Researcher: The target is the prophage maintenance system killer protein from Methanoregula.

Target sequence: MQDLSLEYIIALQKKVLSHDEQADLRIISEGNLLQLVFRVTMTDDPFSRAALAFWSLCAYPAFREGNRRTAYRLAEEILVSAGCRVDLPCPDVRALVQGIDAFTVEPEDVERAFRNAAVPVSPSGSER

Starting binder sequence: MSEALRLMAAALSTGDEKKISAFKAYLKHLIENSPEDFEFATRVLRRVAKMARDGKITLTPAGKRVVKRLLALAKKEKKRFAREAA

This is the structural model for those sequences.
Amino acid sequence: MQDLSLEYIIALQKKVLSHDEQADLRIISEGNLLQLVFRVTMTDDPFSRAALAFWSLCAYPAFREGNRRTAYRLAEEILVSAGCRVDLPCPDVRALVQGIDAFTVEPEDVERAFRNAAVPVSPSGSER
Amino acid sequence: MSEALRLMAAALSTGDEKKISAFKAYLKHLIENSPEDFEFATRVLRRVAKMARDGKITLTPAGKRVVKRLLALAKKEKKRFAREAA
């Protein structure tokens, strides 16, 4: 994984929306992205980092479109870099997002969900 | 506020280039973005500087340079905001 940066997250948003030619890629808050980068950079534990990234972009959208998909993909990449992947079914991801929107799910709840769904990545470093 | 100040003081005290860089980028954006964000950013910078003067925290040389550069930027941006408000 490249170093976490505003540019990295923007590129990730473009990737997750690349198959939708009608997608609106506008950035509505550069500040939300920079705050996310700062807070995640200050966090050491990979699951805490991934959960905070997911929670932050869902709770404080930075893009016109693709916030949720970008948030999940970013969390996945943080965990893969640490040797883990998460395998959450779409309904479970939706439930986390709904809870974040309703302010009933905190970063710690997201972290617990990611830890419970985590699977080690092969030691030979098969990553993308 | 107190969590934000704690994280910002920690970033400037560790010598970790990634933490310092992320802090600088975020604060630079706030200083340049709007008068409201400017006031928040400068309040944080002044409080961190005071904590360092009082011996409550110890800034690394890199942290000191970042604080100095951001305060200089704030002085410049304060003039710009004042012209735009007139």

Modeller: All the structures and binding effects here are computed predictions, not laboratory measurements.

Researcher: Binder K19, in helix 2, rests against target M42. Imagine a design that differs from the starting template only by K19P. How would its affinity compare?

Modeller: Predicted affinity is much lower, and the binder has no reliable placement on the target. Proline lacks the long hydrocarbon stem that lysine lays against M42, and it may also strain the helix.

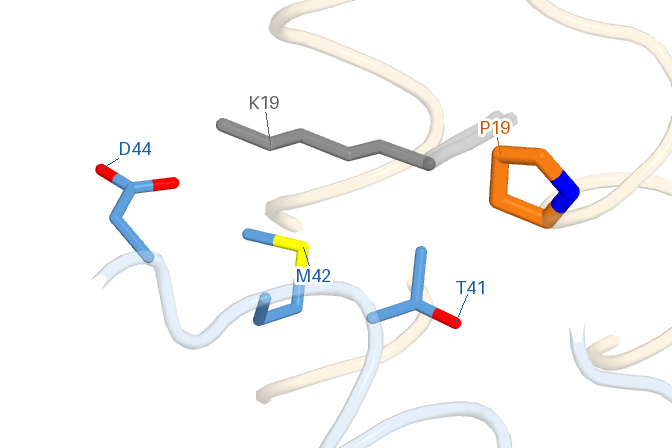
K19P laid onto the template's pose near target T41, M42 and D44, with the old side chain gray, the new one orange and target residues blue. In every panel, a dashed line is a polar contact in that particular model; the text goes by what most predictions agree on, which may be fewer bonds.

Researcher: Next door, binder K18 forms a salt bridge with D3, in a target loop. Tighter or looser binding after K18H?

Modeller: Far looser, by prediction. H18 only grazes target D3 and T41. Histidine is shorter than lysine and mostly uncharged at neutral pH, so it probably cannot replace the ion pair.

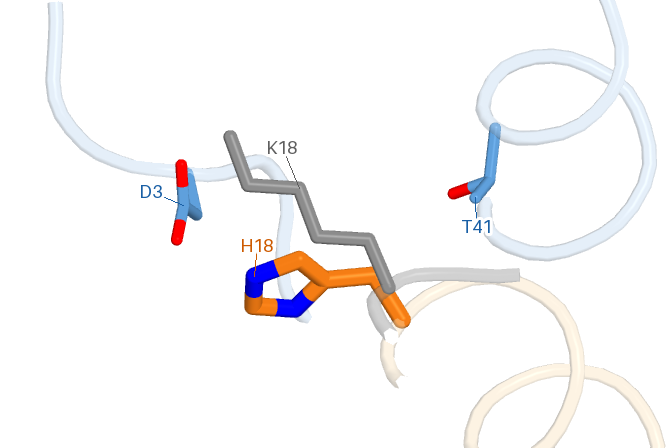
K18H with target D3 and T41.

Researcher: Binder G15 lies in the loop before helix 2, with no lasting target contact. Would G15D be expected to raise or lower binding?

Modeller: Raise it, most likely, and this design becomes the template. D15 makes no steady contact either, so the contacts don't explain the gain. Replacing a flexible glycine might steady the loop, but that is conjecture.

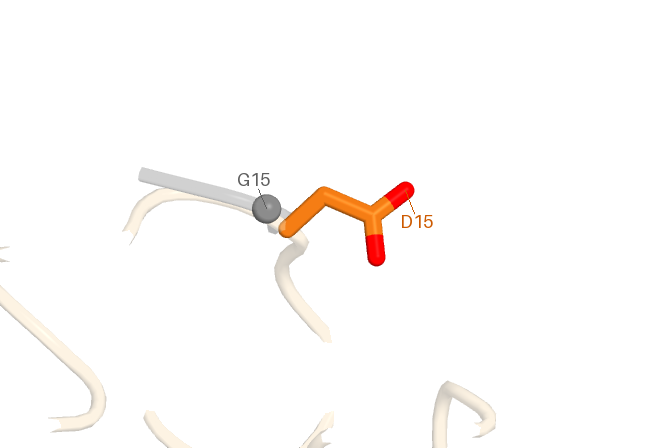
G15D, with no target residue close enough to draw.

Researcher: Binder K79, in helix 4, has no steady partner on the target. Does K79R disrupt the association?

Modeller: No, predicted association is essentially unaffected, and the template keeps K79. Arginine also stays off the target, and it preserves the positive charge, which probably explains why so little changes.

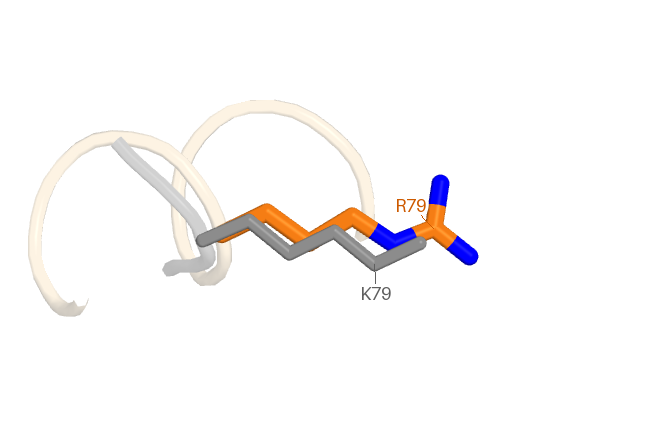
K79R, with no target residue in range.

Researcher: Back to binder K19 and its contact with target M42. In the model, does K19N tighten or loosen the complex?

Modeller: It loosens the modelled complex greatly, leaving no dependable binding arrangement. Asparagine is short and polar, a poor partner for methionine. Since it also fares badly, the proline result may reflect the loss of lysine as much as backbone strain.

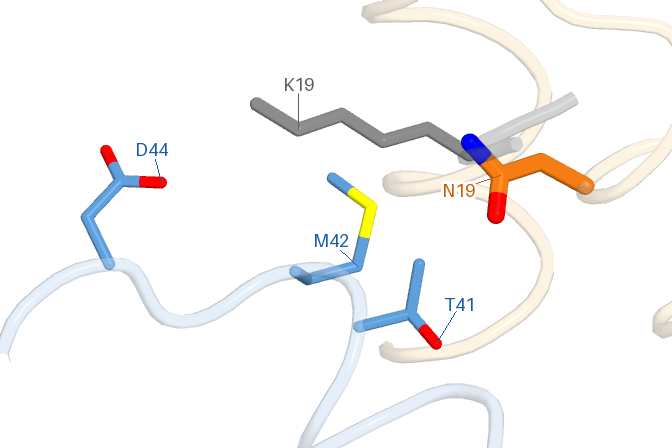
K19N overlaid on the template's pose, with target T41, M42 and D44.

Researcher: Binder Y26, in helix 2, lies across L34, Q35 and F38 on a target helix. Does the Y26I variant outperform the template at binding?

Modeller: No, it is predicted to underperform badly, with no clear docking position. Isoleucine is hydrophobic, but its compact, branched shape probably cannot span those three residues as a flat aromatic ring does.

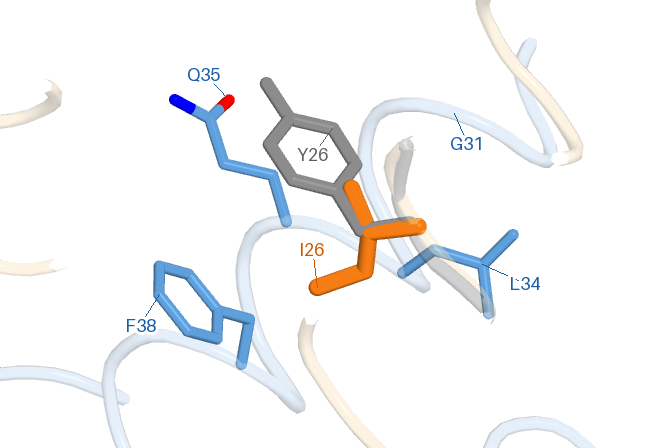
Y26I superimposed on the template's pose, with target G31, L34, Q35 and F38.

Researcher: Suppose that same tyrosine, over target L34, Q35 and F38, takes the edit Y26E. How would affinity compare with the template's?

Modeller: Computed affinity is much lower, and the binder's position is uncertain. Glutamate removes the ring and would put a charge against leucine and phenylalanine. Both replacements suggest that this spot needs a broad aromatic surface.

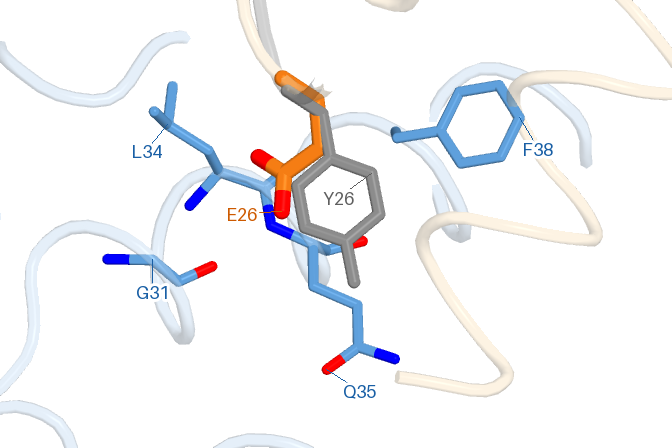
Y26E laid onto the template's pose, with target G31, L34, Q35 and F38.

Researcher: Binder A22, in helix 2, sits against target F38 and T41. Tighter or looser after A22P?

Modeller: Looser, in the prediction. P22 still meets F38 and T41 and adds target V37, but binder A11 loses its hold on F38. Proline is bulkier than alanine and cannot donate a backbone hydrogen bond, so it may shift the fit of the two helices around F38.

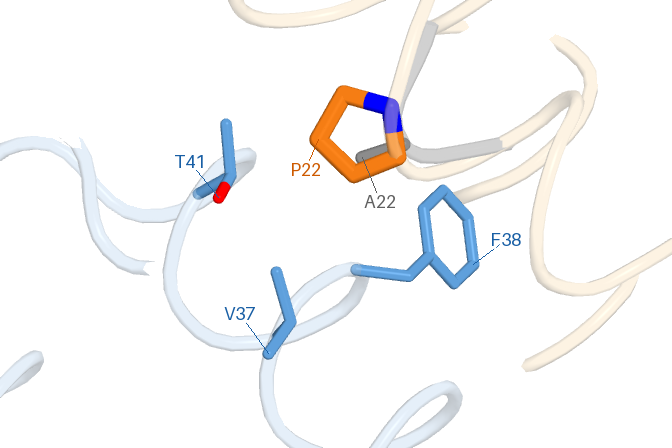
A22P with target V37, F38 and T41.

Researcher: In helix 1, binder L7 leans on target F38. Would L7K be expected to raise or lower binding?

Modeller: Lower it, most likely, so L7 stays. K7 touches F38 and also target M42, and binder Y26 gains a hydrogen bond to target Q35. Those additions don't explain a decline. A positive charge may be costly beside this hydrophobic patch and the target's own positive R39.

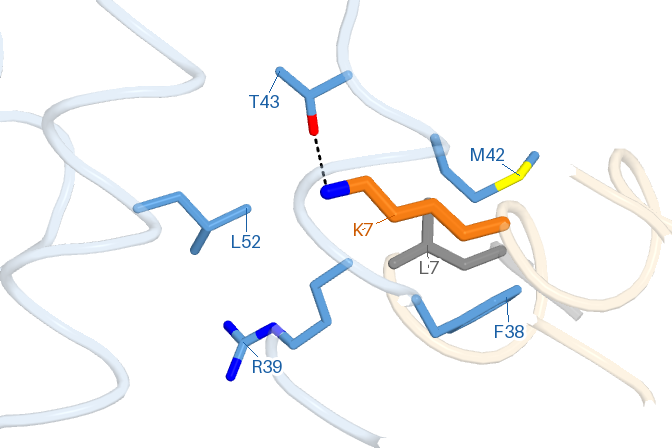
L7K with target F38, R39, M42, T43 and L52.

Researcher: Binder F23, in helix 2, also contacts target F38. Does F23R disrupt the association?

Modeller: Yes, predicted association is severely disrupted, and no convincing complex emerges. Arginine would bring a large, charged side chain into the hydrophobic cluster around F38, where it is probably hard to fit and to keep hydrated.

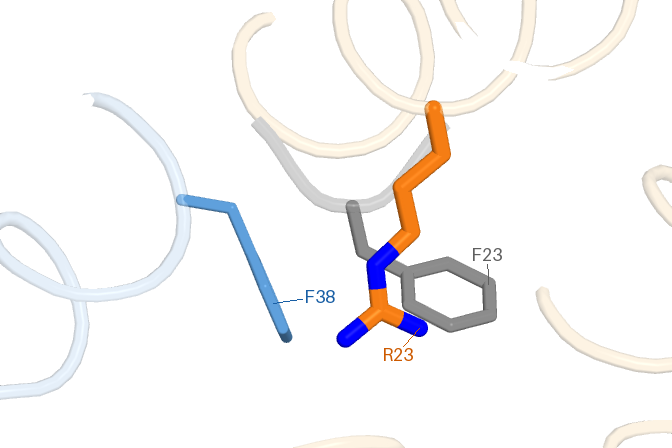
F23R overlaid on the template's pose, with target F38.

Researcher: Binder A82, in helix 4, makes no consistent target contact. In the model, does A82K tighten or loosen the complex?

Modeller: Neither; the modelled binding is about the same, and the template keeps A82. K82 finds no steady partner, so the added charge seems too far from the interface to matter.

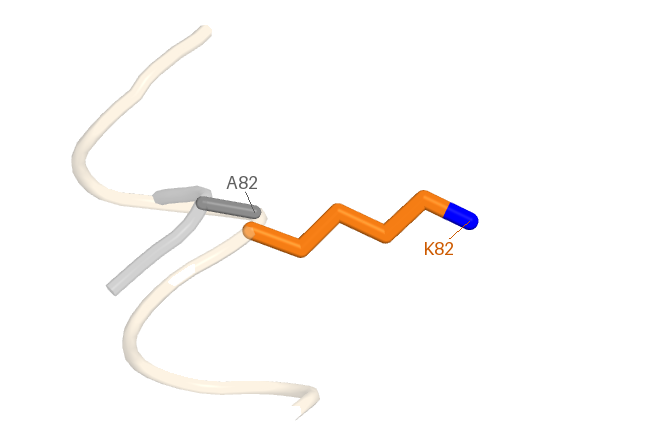
A82K, with no target residue near enough to show.

Researcher: Binder A11, in helix 1, nestles against target F38 and M42. Does A11D outperform the template?

Modeller: No, its predicted binding is far weaker, and the model cannot place the binder with confidence. Alanine fits close against two nonpolar side chains. Aspartate there would probably have to shed water with no opposite charge to compensate.

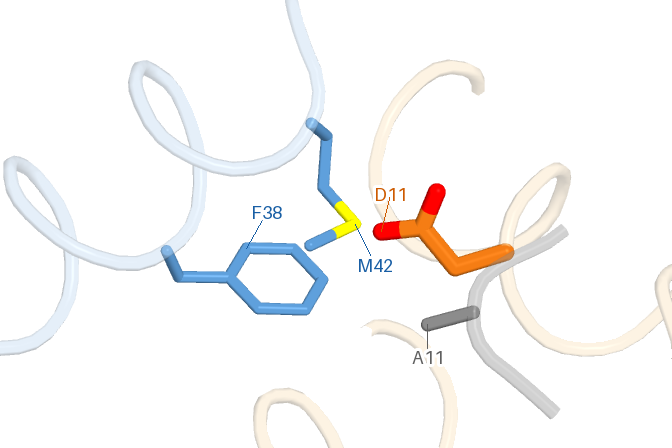
A11D with target F38 and M42.

Researcher: One helical turn back, binder M8 touches target F38. How would affinity compare in a design differing only by M8Q?

Modeller: It is predicted to be much lower, without a settled binding mode. Glutamine is close to methionine in size but ends in a polar amide. That suggests F38 needs nonpolar cover here, and filling the space is not enough.

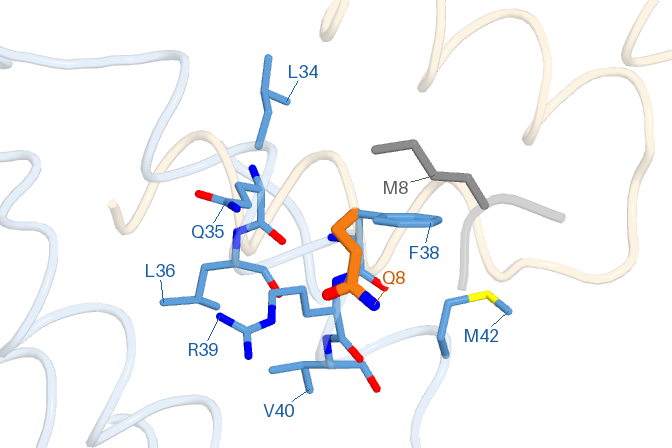
M8Q superimposed on the template's pose, with target L34, Q35, L36, F38, R39, V40 and M42.

Researcher: Return to binder F23, against target F38. Tighter or looser binding after F23G?

Modeller: Tighter, by prediction, so the template now carries G15D/F23G. G23 only brushes F38, but binder E3 now lies against target R39 and forms a salt bridge with it, and binder L7 reaches R39 too. Removing the ring may let helix 1 settle closer to the target. The trouble with arginine at 23 was therefore probably its charge or bulk, since the phenylalanine itself is dispensable.

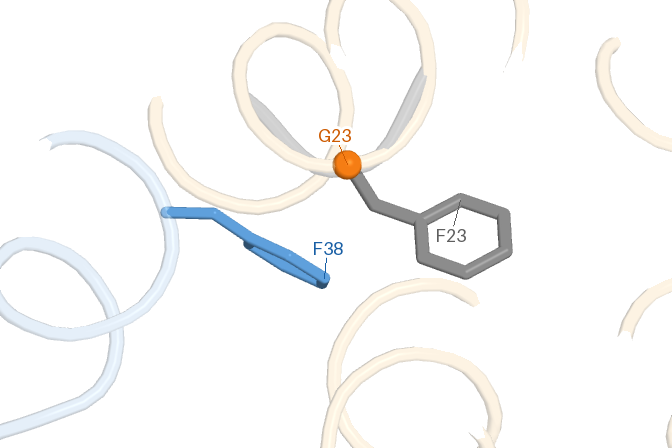
F23G with target F38.

Researcher: In this template, binder K19 still rests on target M42. Would K19D be expected to raise or lower binding?

Modeller: Lower it, and by a lot, with no trustworthy arrangement of the complex. Aspartate is short and reverses the charge near target D44, which could cause repulsion. Proline, asparagine and aspartate all lack lysine's reach and positive charge, so these designs cannot separate the two effects.

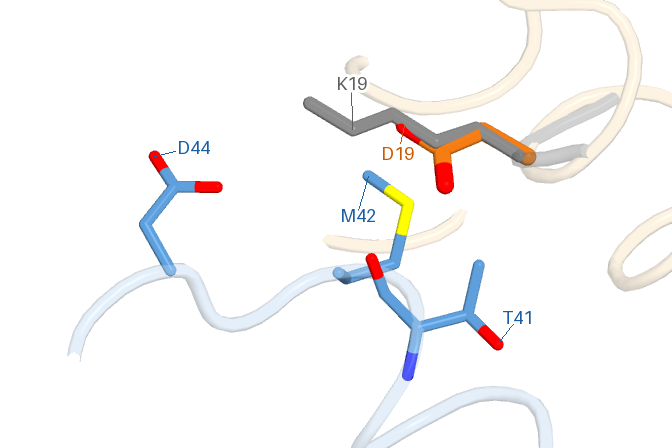
K19D laid onto the template's pose, with target T41, M42 and D44.

Researcher: Binder A22 still meets target F38 and T41. Does A22L disrupt the association?

Modeller: Yes, predicted association is strongly disrupted. L22 contacts target V37 and T41 but loses F38. Binder K18 gains a contact with T41 and a hydrogen bond to the backbone of target L4, which evidently do not compensate. Leucine probably overfills the space. As with proline, a larger residue reaches V37 while a contact with F38 is lost.

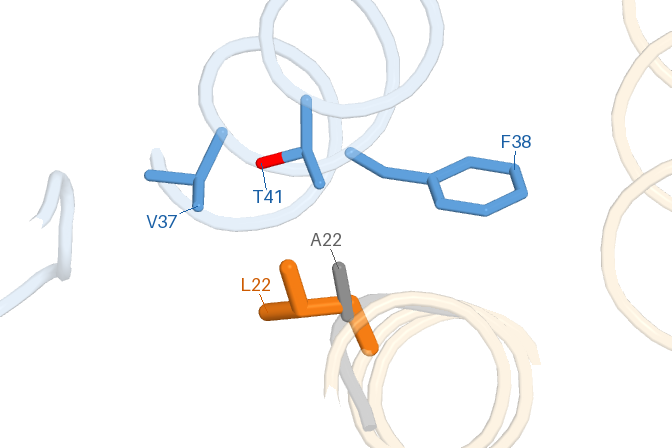
A22L with target V37, F38 and T41.

Researcher: Which design is best overall?

Modeller: The template with G15D/F23G, which is predicted to bind far better than the starting binder, through a confidently modelled interface.

Final binder sequence: MSEALRLMAAALSTDDEKKISAGKAYLKHLIENSPEDFEFATRVLRRVAKMARDGKITLTPAGKRVVKRLLALAKKEKKRFAREAA

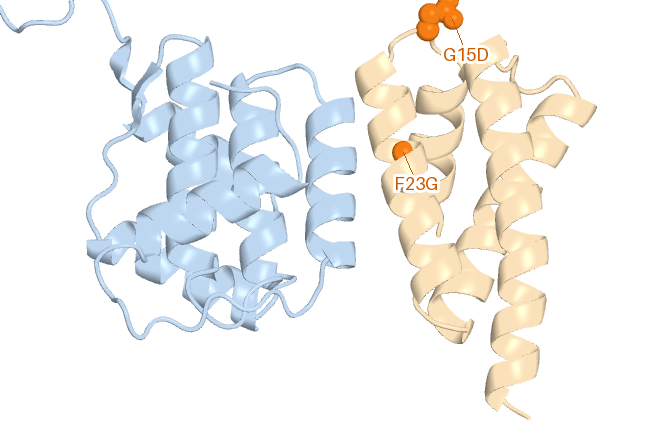
The whole final complex, with the target pale blue, the binder pale orange and the positions that differ from the start shown as orange spheres.

Researcher: What does this target want from a binder?

Modeller: The predictions favor a close, nonpolar fit around target F38 and M42. Binder helix 1 supplies hydrophobic L7 and M8 and the small A11. Helix 2 supplies the small A22 and the aromatic Y26, which covers target L34, Q35 and F38 and hydrogen bonds to Q35 in the final model. At binder position 23, glycine is preferred to phenylalanine, even though it gives up direct contact.

Around that core, the predictions favor long, positive side chains at binder 18 and 19, with K18 pairing with target D3 and K19 lying against M42. Binder E3 pairs with target R39, while binder H29 meets target E30, G31 and L34 and hydrogen bonds to the G31 backbone, though neither position is tested by an edit. Aspartate is favored over glycine at binder loop position 15 for reasons that remain unclear, and the edits at 79 and 82 make little difference.

The predictions argue against new charges or polar amides in the cluster around F38, proline at binder 19 or 22, added bulk at 22, shortening either lysine, and removing the ring at 26. Extra contacts alone do not ensure stronger predicted binding, especially when they cost a hold on F38.